Substitutions in a minibinder against a pyridoxamine 5'-phosphate oxidase family protein

The target is a pyridoxamine 5'-phosphate oxidase family protein from Bacteroidota.

Target sequence: MIGELNEEEIEQMLHSQVVGRIGCYAEGRVYVVPITYAYDGQYVYGYTLEGQKIAMMRQNPTICFEIDQFENMFNWKSVIMQGIFEELSGEDQSQAASVMKNRVMPFLQEEHQQVIYRINLVSKSGRFEKK

Starting binder sequence: HLSPAARRAARNRAKLEAIQARLQRELDRLERDAGGRRGTPRYQRRRASLKRQLRHVAEVLAEGTPEDVRKAVEAKTQLDAEYQ

Co-folded model of the target and the binder:
């Protein structure tokens, strides 16, 4: 059976996954990379190094965010989302750190220059197959 | 006979144990090779980072659900790839 995930199932996936993929676009170039994230019910928070992804998202903050759960070719879930990137500073950085600190981010390495950001999720759609 | 879910949980637990062993070796090497750098902020930050990671991994192995173990493996693996 192939179908659509309801809102509750999409929320469960956002809370349960720790890796997703960002698709971004700037100046005729498309870039897709995995990220580690934490979700607080409203925003996706991430923590990354300076680099091409962040430079592109500063230039064009419209992004696609994707998460999935794959067991096999007949049993999977996927959520695709449209979102807006926002680089964080000041008090918003403290909020992001709080969300990330107790979930999946104890492995962050402090010796590198790092960018803290969030994604405002504009729309979400989910699909699944189950046999 | 283990179910597919039980096999996945066992694999993830083994992966996290391997991560734990590697982190412990990194900490041991850092402390062994420190010499005069022991008092520097750089050494202290690296040591604190390794100890924090080891504490988290130990807690997950001792008290975590199979999902907690999977999350830890996936997060550490992805972040290591990002730092390459």
């Amino acid at each position: 059976m192939i179908g659509e995930l309801n809102e509750e199932e999409i929320e469960q996936m956002l809370h349960s996954q720790v890796v997703g993929r960002i698709g971004c676009y700037a100046e005729g170039r498309v870039y897709v990379v995995p990220i580690t994230y934490a979700y607080d019910g409203q925003y996706v928070y991430g923590y990354t190094l300076e680099g091409q992804k962040i430079a592109m998202m500063r230039q064009n903050p419209t992004i696609c965010f994707e998460i999935d759960q794959f067991e096999n070719m007949f049993n999977w879930k996927s959520v695709i989302m449209q979102g807006i990137f926002e680089e964080l500073s000041g008090e918003d950085q403290s909020q992001a750190a709080s969300v990330m600190k107790n979930r999946v981010m104890p492995f962050l390495q402090e010796e590198h220059q790092q960018v803290i950001y969030r994604i405002n999720l504009v729309s979400k759609s989910g699909r699944f197959e189950k046999k | 006979h283990l179910s597919p879910a039980a096999r996945r949980a066992a694999r993830n637990r083994a992966k996290l144990e391997a991560i734990q062993a590697r982190l412990q070796r990194e900490l041991d090497r850092l402390e062994r090779d420190a010499g005069g750098r022991r008092g520097t902020p750089r050494y202290q930050r690296r040591r604190a980072s390794l100890k924090r990671q080891l504490r988290h991994v130990a807690e997950v192995l001792a008290e975590g659900t199979p999902e907690d173990v999977r999350k830890a493996v996936e997060a550490k693996t992805q972040l290591d790839a990002e730092y390459q």

Every structure and every effect on binding described here is a computed prediction, not a measurement.

What happens when the binder's Lys71, which rests against target Ser16 and Val18, changes to Val, and Ala81, which has no stable contact, changes to Arg? The pair is predicted to be beneficial and becomes the baseline. Val71 touches target Val18 and Arg103, while Arg81 finds no partner. Nonpolar packing may help, but neither substitution is tested alone.

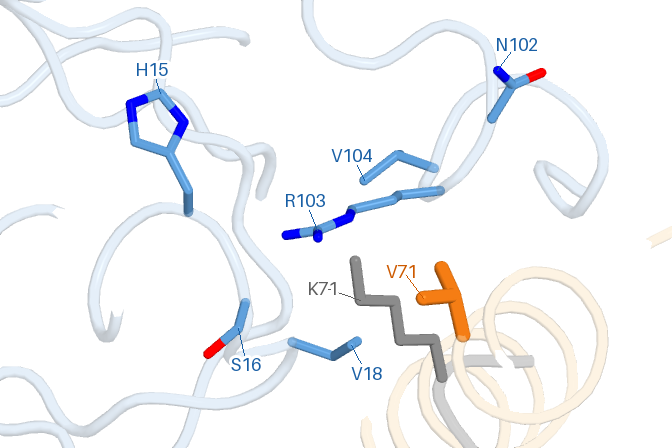
Lys71 to Val, with the old side chain gray, the new one orange, and target residues including Ser16, Val18 and Arg103 blue. The close-ups each come from a single predicted structure, whose polar contacts are dashed; the text goes by what most predictions agree on, which may be fewer bonds.

Binder Ser49 hydrogen-bonds to the target's Leu108 backbone, Val71 touches its Val18 and Arg103, and Ala72 meets its Phe107. What do Ser49 to Glu, Val71 to Ile and Ala72 to Phe do? Predicted affinity is far lower. No reliable complex emerges, perhaps because a ring at 72 crowds target Phe107.

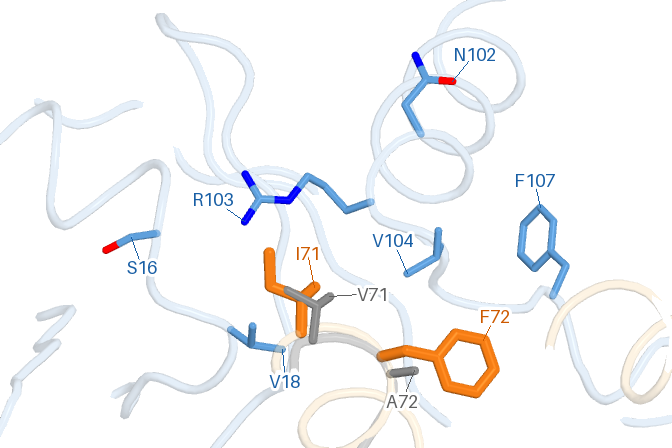
Val71 to Ile and Ala72 to Phe near target Val18, Arg103 and Phe107.

In binder helix 2, Arg52 bonds to the target's Leu108 backbone, while Gln53 and His56 lie against its Phe107. How do Arg52 to Ile, Gln53 to Glu and His56 to Tyr fare? They are predicted to diminish binding. Glu53 and Tyr56 keep the ring contact, but Ile52 only grazes target Pro106, so the lost arginine hydrogen bond may matter.

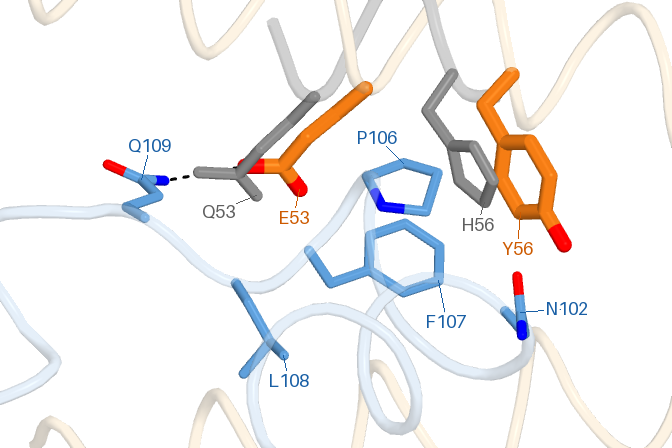
Gln53 to Glu and His56 to Tyr near target Pro106, Phe107 and Gln109.

Binder Gln53 touches target Phe107, and Arg70 and Tyr83 bond to the target backbone at Ser16 and Gln109, respectively. What about Gln53 to Val, Arg70 to Pro and Tyr83 to Leu? This candidate is predicted to be strongly deleterious. It cannot be placed with confidence, and one possible cause is proline distorting helix 3.

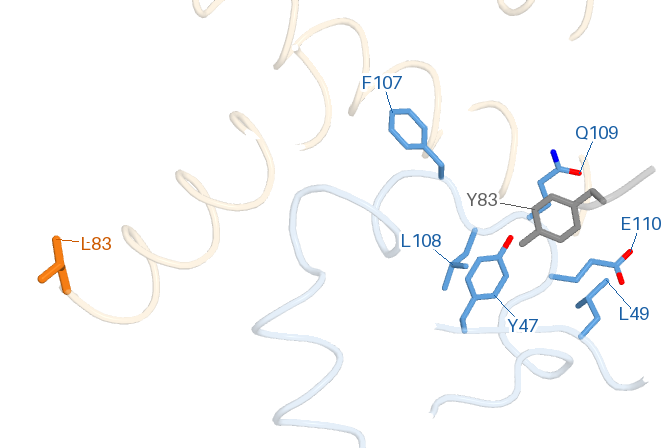
Tyr83 to Leu, overlaid on the baseline pose, near target Leu49 and Gln109.

What follows from Arg52 to Ser, Glu74 to Thr and Leu79 to Phe, where the old residues contact the target at Leu108, at Val18, and at Thr36, Val104 and Phe107, respectively? The set is expected to reduce affinity sharply. Thr74 and Phe79 keep their neighbors, but Ser52 loses contact and binder Tyr83 loses its backbone bond. Retained packing apparently cannot compensate.

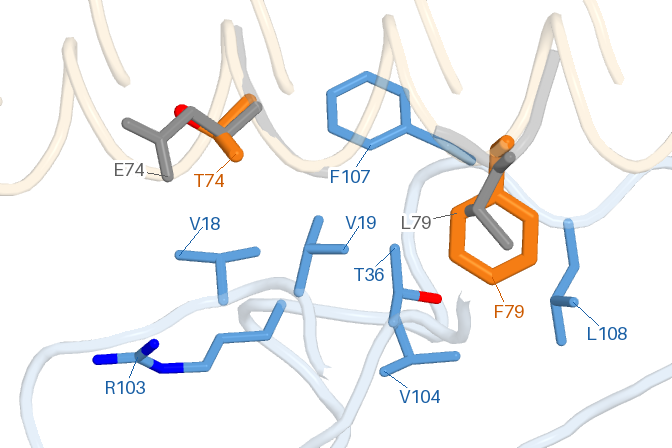
Leu79 to Phe and Glu74 to Thr near target Val18, Thr36 and Phe107.

Binder Lys15 has no lasting contact, while Gln78 lies on target Val19, Pro34 and Thr36 and bonds to the Pro34 backbone. What do Lys15 to Arg and Gln78 to Ile bring? Predicted affinity is lower. Arg15 stays unengaged, Ile78 trades the hydrogen bond for contact with target Ile35, and binder Ser49 loses its backbone bond. Either substitution could be responsible.

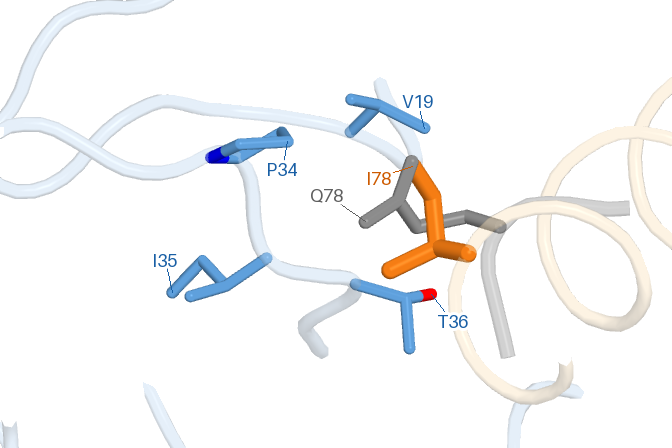
Gln78 to Ile near target Val19, Pro34, Ile35 and Thr36.

And if Gln78 to Ile comes with Glu59 to Arg, at another binder position without a stable contact? This pair is predicted to diminish binding greatly. Arg59 has no partner, Ile78 misses target Pro34, and binder Tyr83 leaves target Leu49 and Gln109. The contacts do not explain what part Arg59 plays.

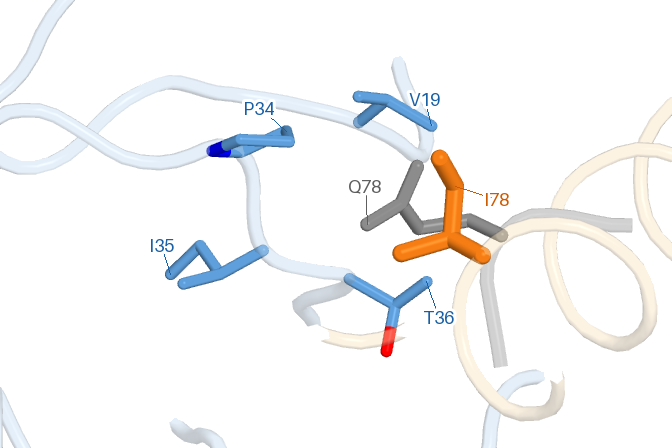
Gln78 to Ile beside target Val19 and Pro34 through Thr36.

Binder Val71 meets target Val18 and Arg103, and Tyr83 meets target Leu49 and Gln109. How do Val71 to Asp and Tyr83 to Trp compare? They are predicted to be deleterious. Asp71 retains only target Val18, plausibly a poor neighbor for a carboxylate. Trp83 reaches target Tyr47, Leu108 and Gln114 but lacks tyrosine's backbone bond.

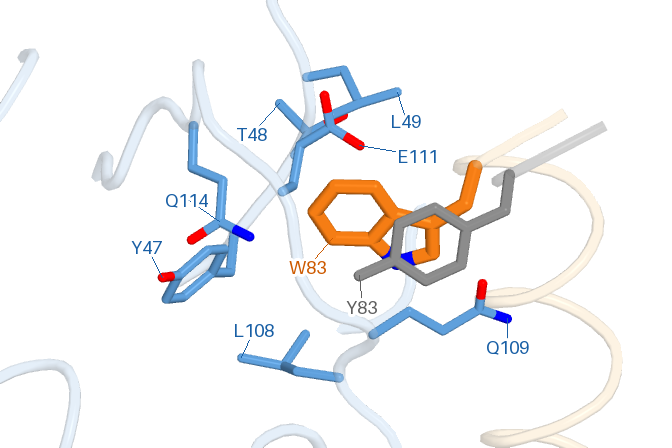
Tyr83 to Trp near target Tyr47, Leu49 and Gln114.

Binder Gln53, Val57 and Lys76 all press on target Phe107. What comes of Gln53 to Val, Val57 to Thr and Lys76 to Arg? Predicted affinity is much lower. The new side chains shift to target Met105, Pro106 and Leu108, and binder His56 also leaves Phe107, suggesting that the pocket around this ring comes apart.

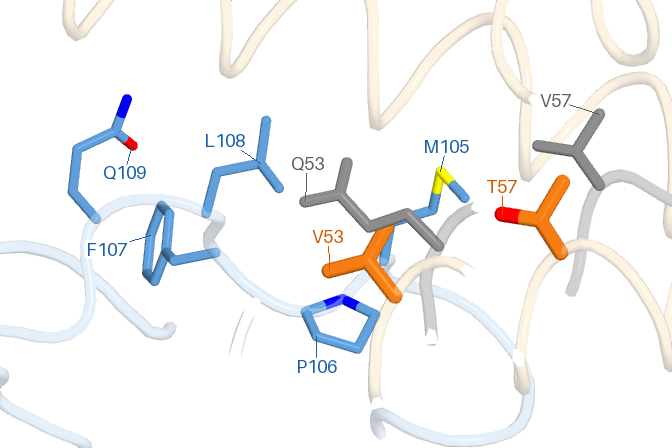
Gln53 to Val and Val57 to Thr near target Met105 through Gln109.

Binder Ala72 and Leu79 also border target Phe107, and Glu74 touches target Val18. What is the effect of Ala72 to Met, Glu74 to Asp and Leu79 to Tyr? The candidate is expected to reduce affinity greatly. Met72 keeps the ring contact, Asp74 only skims the surface, and Tyr79 moves from target Thr36 and Val104 toward Tyr47. Binder Ser49 and Arg52 lose their backbone bonds, so the added bulk may displace helix 2.

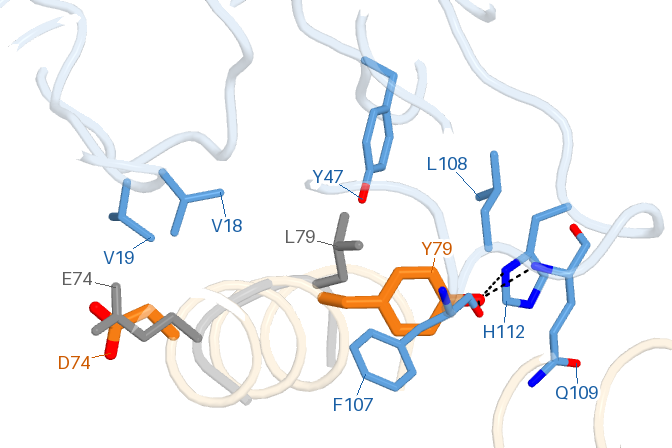
Leu79 to Tyr and Glu74 to Asp near target Val18, Tyr47 and Phe107.

What about His56 to Asn, Gln78 to Lys and Tyr83 to Arg, replacing residues that lie against target Phe107, Pro34 and Leu49, respectively? They are predicted to be highly deleterious. No dependable pose results, possibly because two positive charges arrive at largely nonpolar patches.

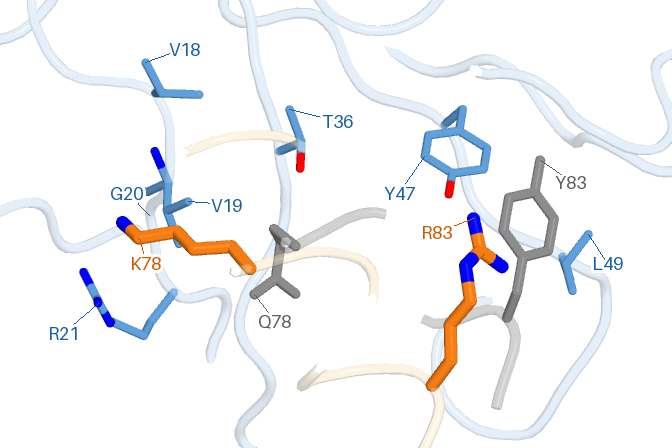
Gln78 to Lys and Tyr83 to Arg, overlaid on the baseline pose, near target Val19, Thr36 and Leu49.

Binder Val71 touches target Val18 and Arg103, Ala75 touches target Arg103 and Phe107, and Gln78 bonds to target Pro34. How do Val71 to Lys, Ala75 to Thr and Gln78 to Ile fare? They are predicted to boost binding greatly, and this candidate becomes the baseline. Lys71 keeps valine's neighbors, Thr75 adds a hydrogen bond to target Arg103 and packing against Val104, and Ile78 covers target Val19, Pro34, Ile35 and Thr36. Threonine's hydroxyl and methyl plausibly suit this mixed surface, though its share cannot be separated from the others.

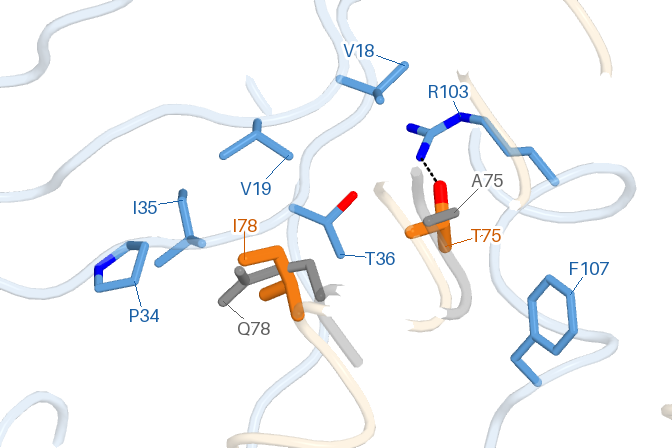
Gln78 to Ile and Ala75 to Thr near target Val19, Pro34, Arg103 and Phe107.

Binder Arg81 now rests on target Pro34, while Tyr83 touches target Leu49 and His112 and bonds to Gln109 and Gln114. What do Arg81 to Leu and Tyr83 to Ala do? The pair is predicted to be roughly neutral and is not kept. Both new residues merely brush the target, suggesting that the old contacts are dispensable in this baseline.

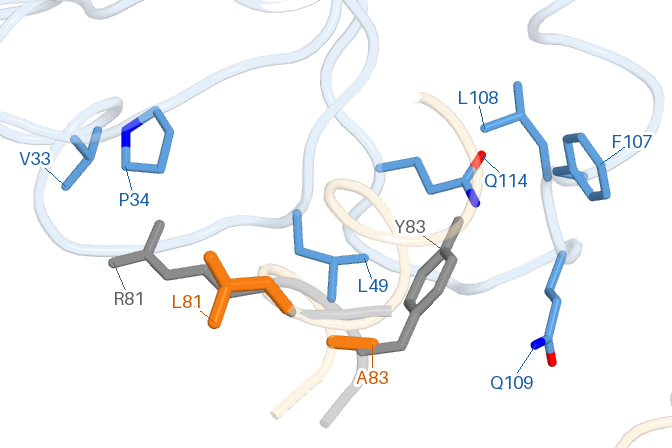
Tyr83 to Ala and Arg81 to Leu near target Pro34, Leu49 and Gln109.

What happens with Glu74 to Ala, Thr75 to Asn and Tyr83 to Asp, at positions contacting target Val18, Arg103 and Leu49, respectively? Predicted affinity is far lower. The binder has no trustworthy placement, so the cause is uncertain, but asparagine may fit poorly where threonine meets target Val104 and Phe107.

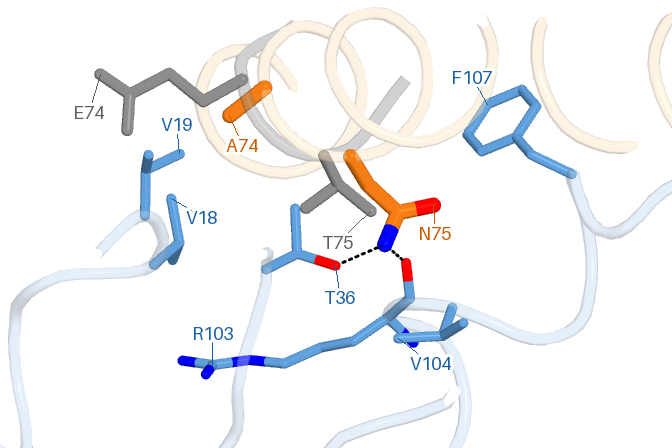
Thr75 to Asn and Glu74 to Ala near target Val18, Arg103 and Phe107.

Binder Lys71 spans target Val18 and Arg103, and Ile78 covers the target strands around Pro34. What follows from Lys71 to Ala and Ile78 to Phe? They are expected to reduce affinity. Phe78 keeps the same partners, but Ala71 loses target Val18 and binder Thr75 loses target Arg103. Either size change may shift helix 3.

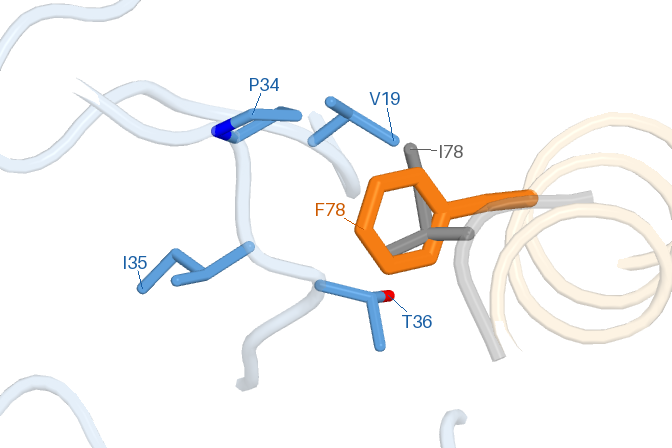
Ile78 to Phe near target Val19, Pro34, Ile35 and Thr36.

Binder Arg42 has no stable partner, Arg45 grazes target Glu110 and Glu111, and Arg81 touches target Pro34. How about Arg42 to Gln, Arg45 to Tyr and Arg81 to Glu? The set is predicted to be deleterious. None of the new residues engages firmly, and binder Glu82 loses its bonds to target Thr48 and Leu49. Less positive charge near the target's glutamates may also contribute.

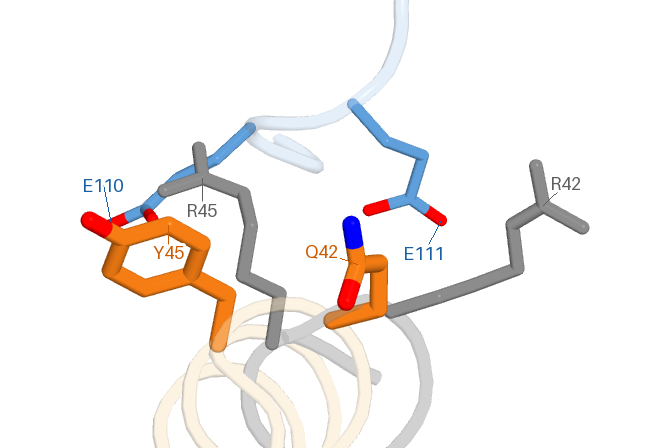
Arg45 to Tyr and Arg42 to Gln with target Glu110 and Glu111.

What comes of Arg70 to Leu, Glu74 to Thr and Thr75 to Pro, whose old side chains contact target Ser16, Val18 and Arg103, respectively? They are predicted to diminish binding severely. No convincing complex forms, perhaps because proline kinks helix 3 and the hydrogen-bonding groups at 70 and 75 are gone.

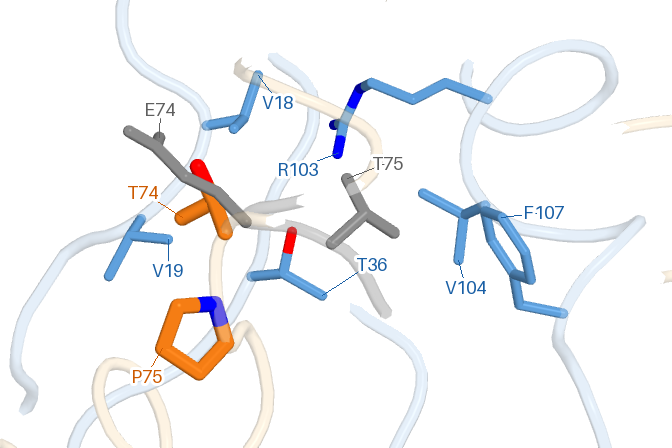
Thr75 to Pro and Glu74 to Thr, overlaid on the baseline pose, near target Val18, Arg103 and Phe107.

Binder Lys71 touches target Val18 and Arg103, while Glu82 bonds to target Thr48 and Leu49 and forms a salt bridge with target Lys53. What do Lys71 to Arg and Glu82 to Asp bring? Predicted affinity is lower. Arg71 adds a bond to the target's Ser16 backbone, but Asp82 loses the salt bridge and the Leu49 bond, probably because it is shorter.

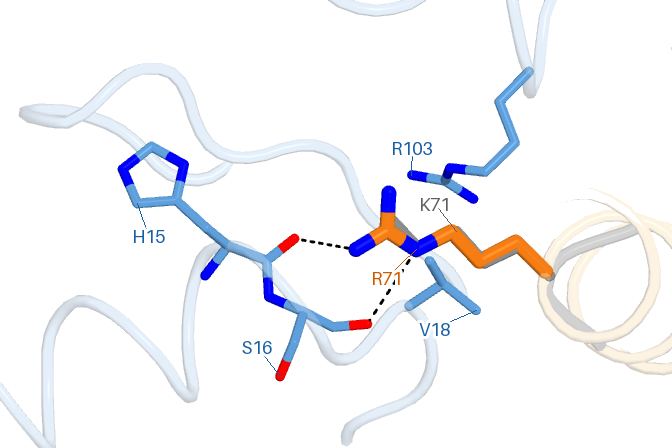
Lys71 to Arg near target Ser16, Val18 and Arg103.

The best design carries Ala75 to Thr, Gln78 to Ile and Ala81 to Arg, with position 71 back at its original Lys. Its predicted affinity is far higher than that of the starting binder.

Final sequence: HLSPAARRAARNRAKLEAIQARLQRELDRLERDAGGRRGTPRYQRRRASLKRQLRHVAEVLAEGTPEDVRKAVETKTILDREYQ

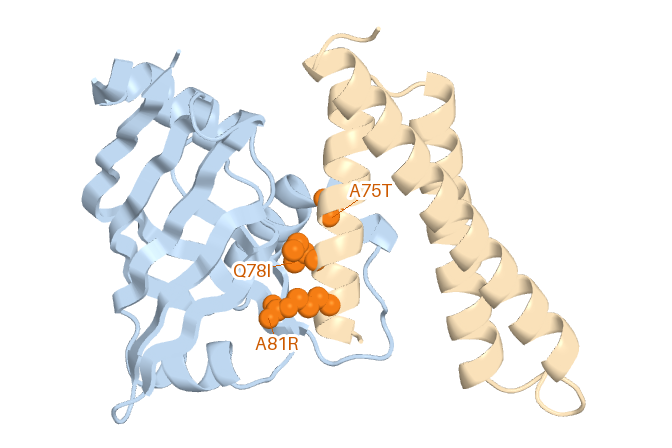
The final complex, with the target pale blue, the binder pale orange and side chains that differ from the start as orange spheres.

The predictions favor a binder that surrounds target Phe107 with Gln53, His56 and Val57 from helix 2 and Ala72, Thr75, Lys76 and Leu79 from helix 3. They favor a small hydrogen-bonding side chain at 75, facing target Arg103, together with a branched nonpolar one at 78 and Lys at 71. Ile78 brings no predicted gain in the candidates lacking these partners. Around this core, long charged side chains appear useful: Arg52 for the target's Pro106 to Glu110 stretch, Arg70 for its Ser16 backbone, Glu74 against its Val18, and Glu82 for its Thr48 and Lys53. Binder positions 81 and 83 tolerate Leu and Ala together.

The predictions disfavor proline in helix 3, extra bulk at 72 or 79, shorter side chains at 52, 74 or 82, and new charges at 78 or 83. Each of these comes in combination with other substitutions, so each warning remains an inference.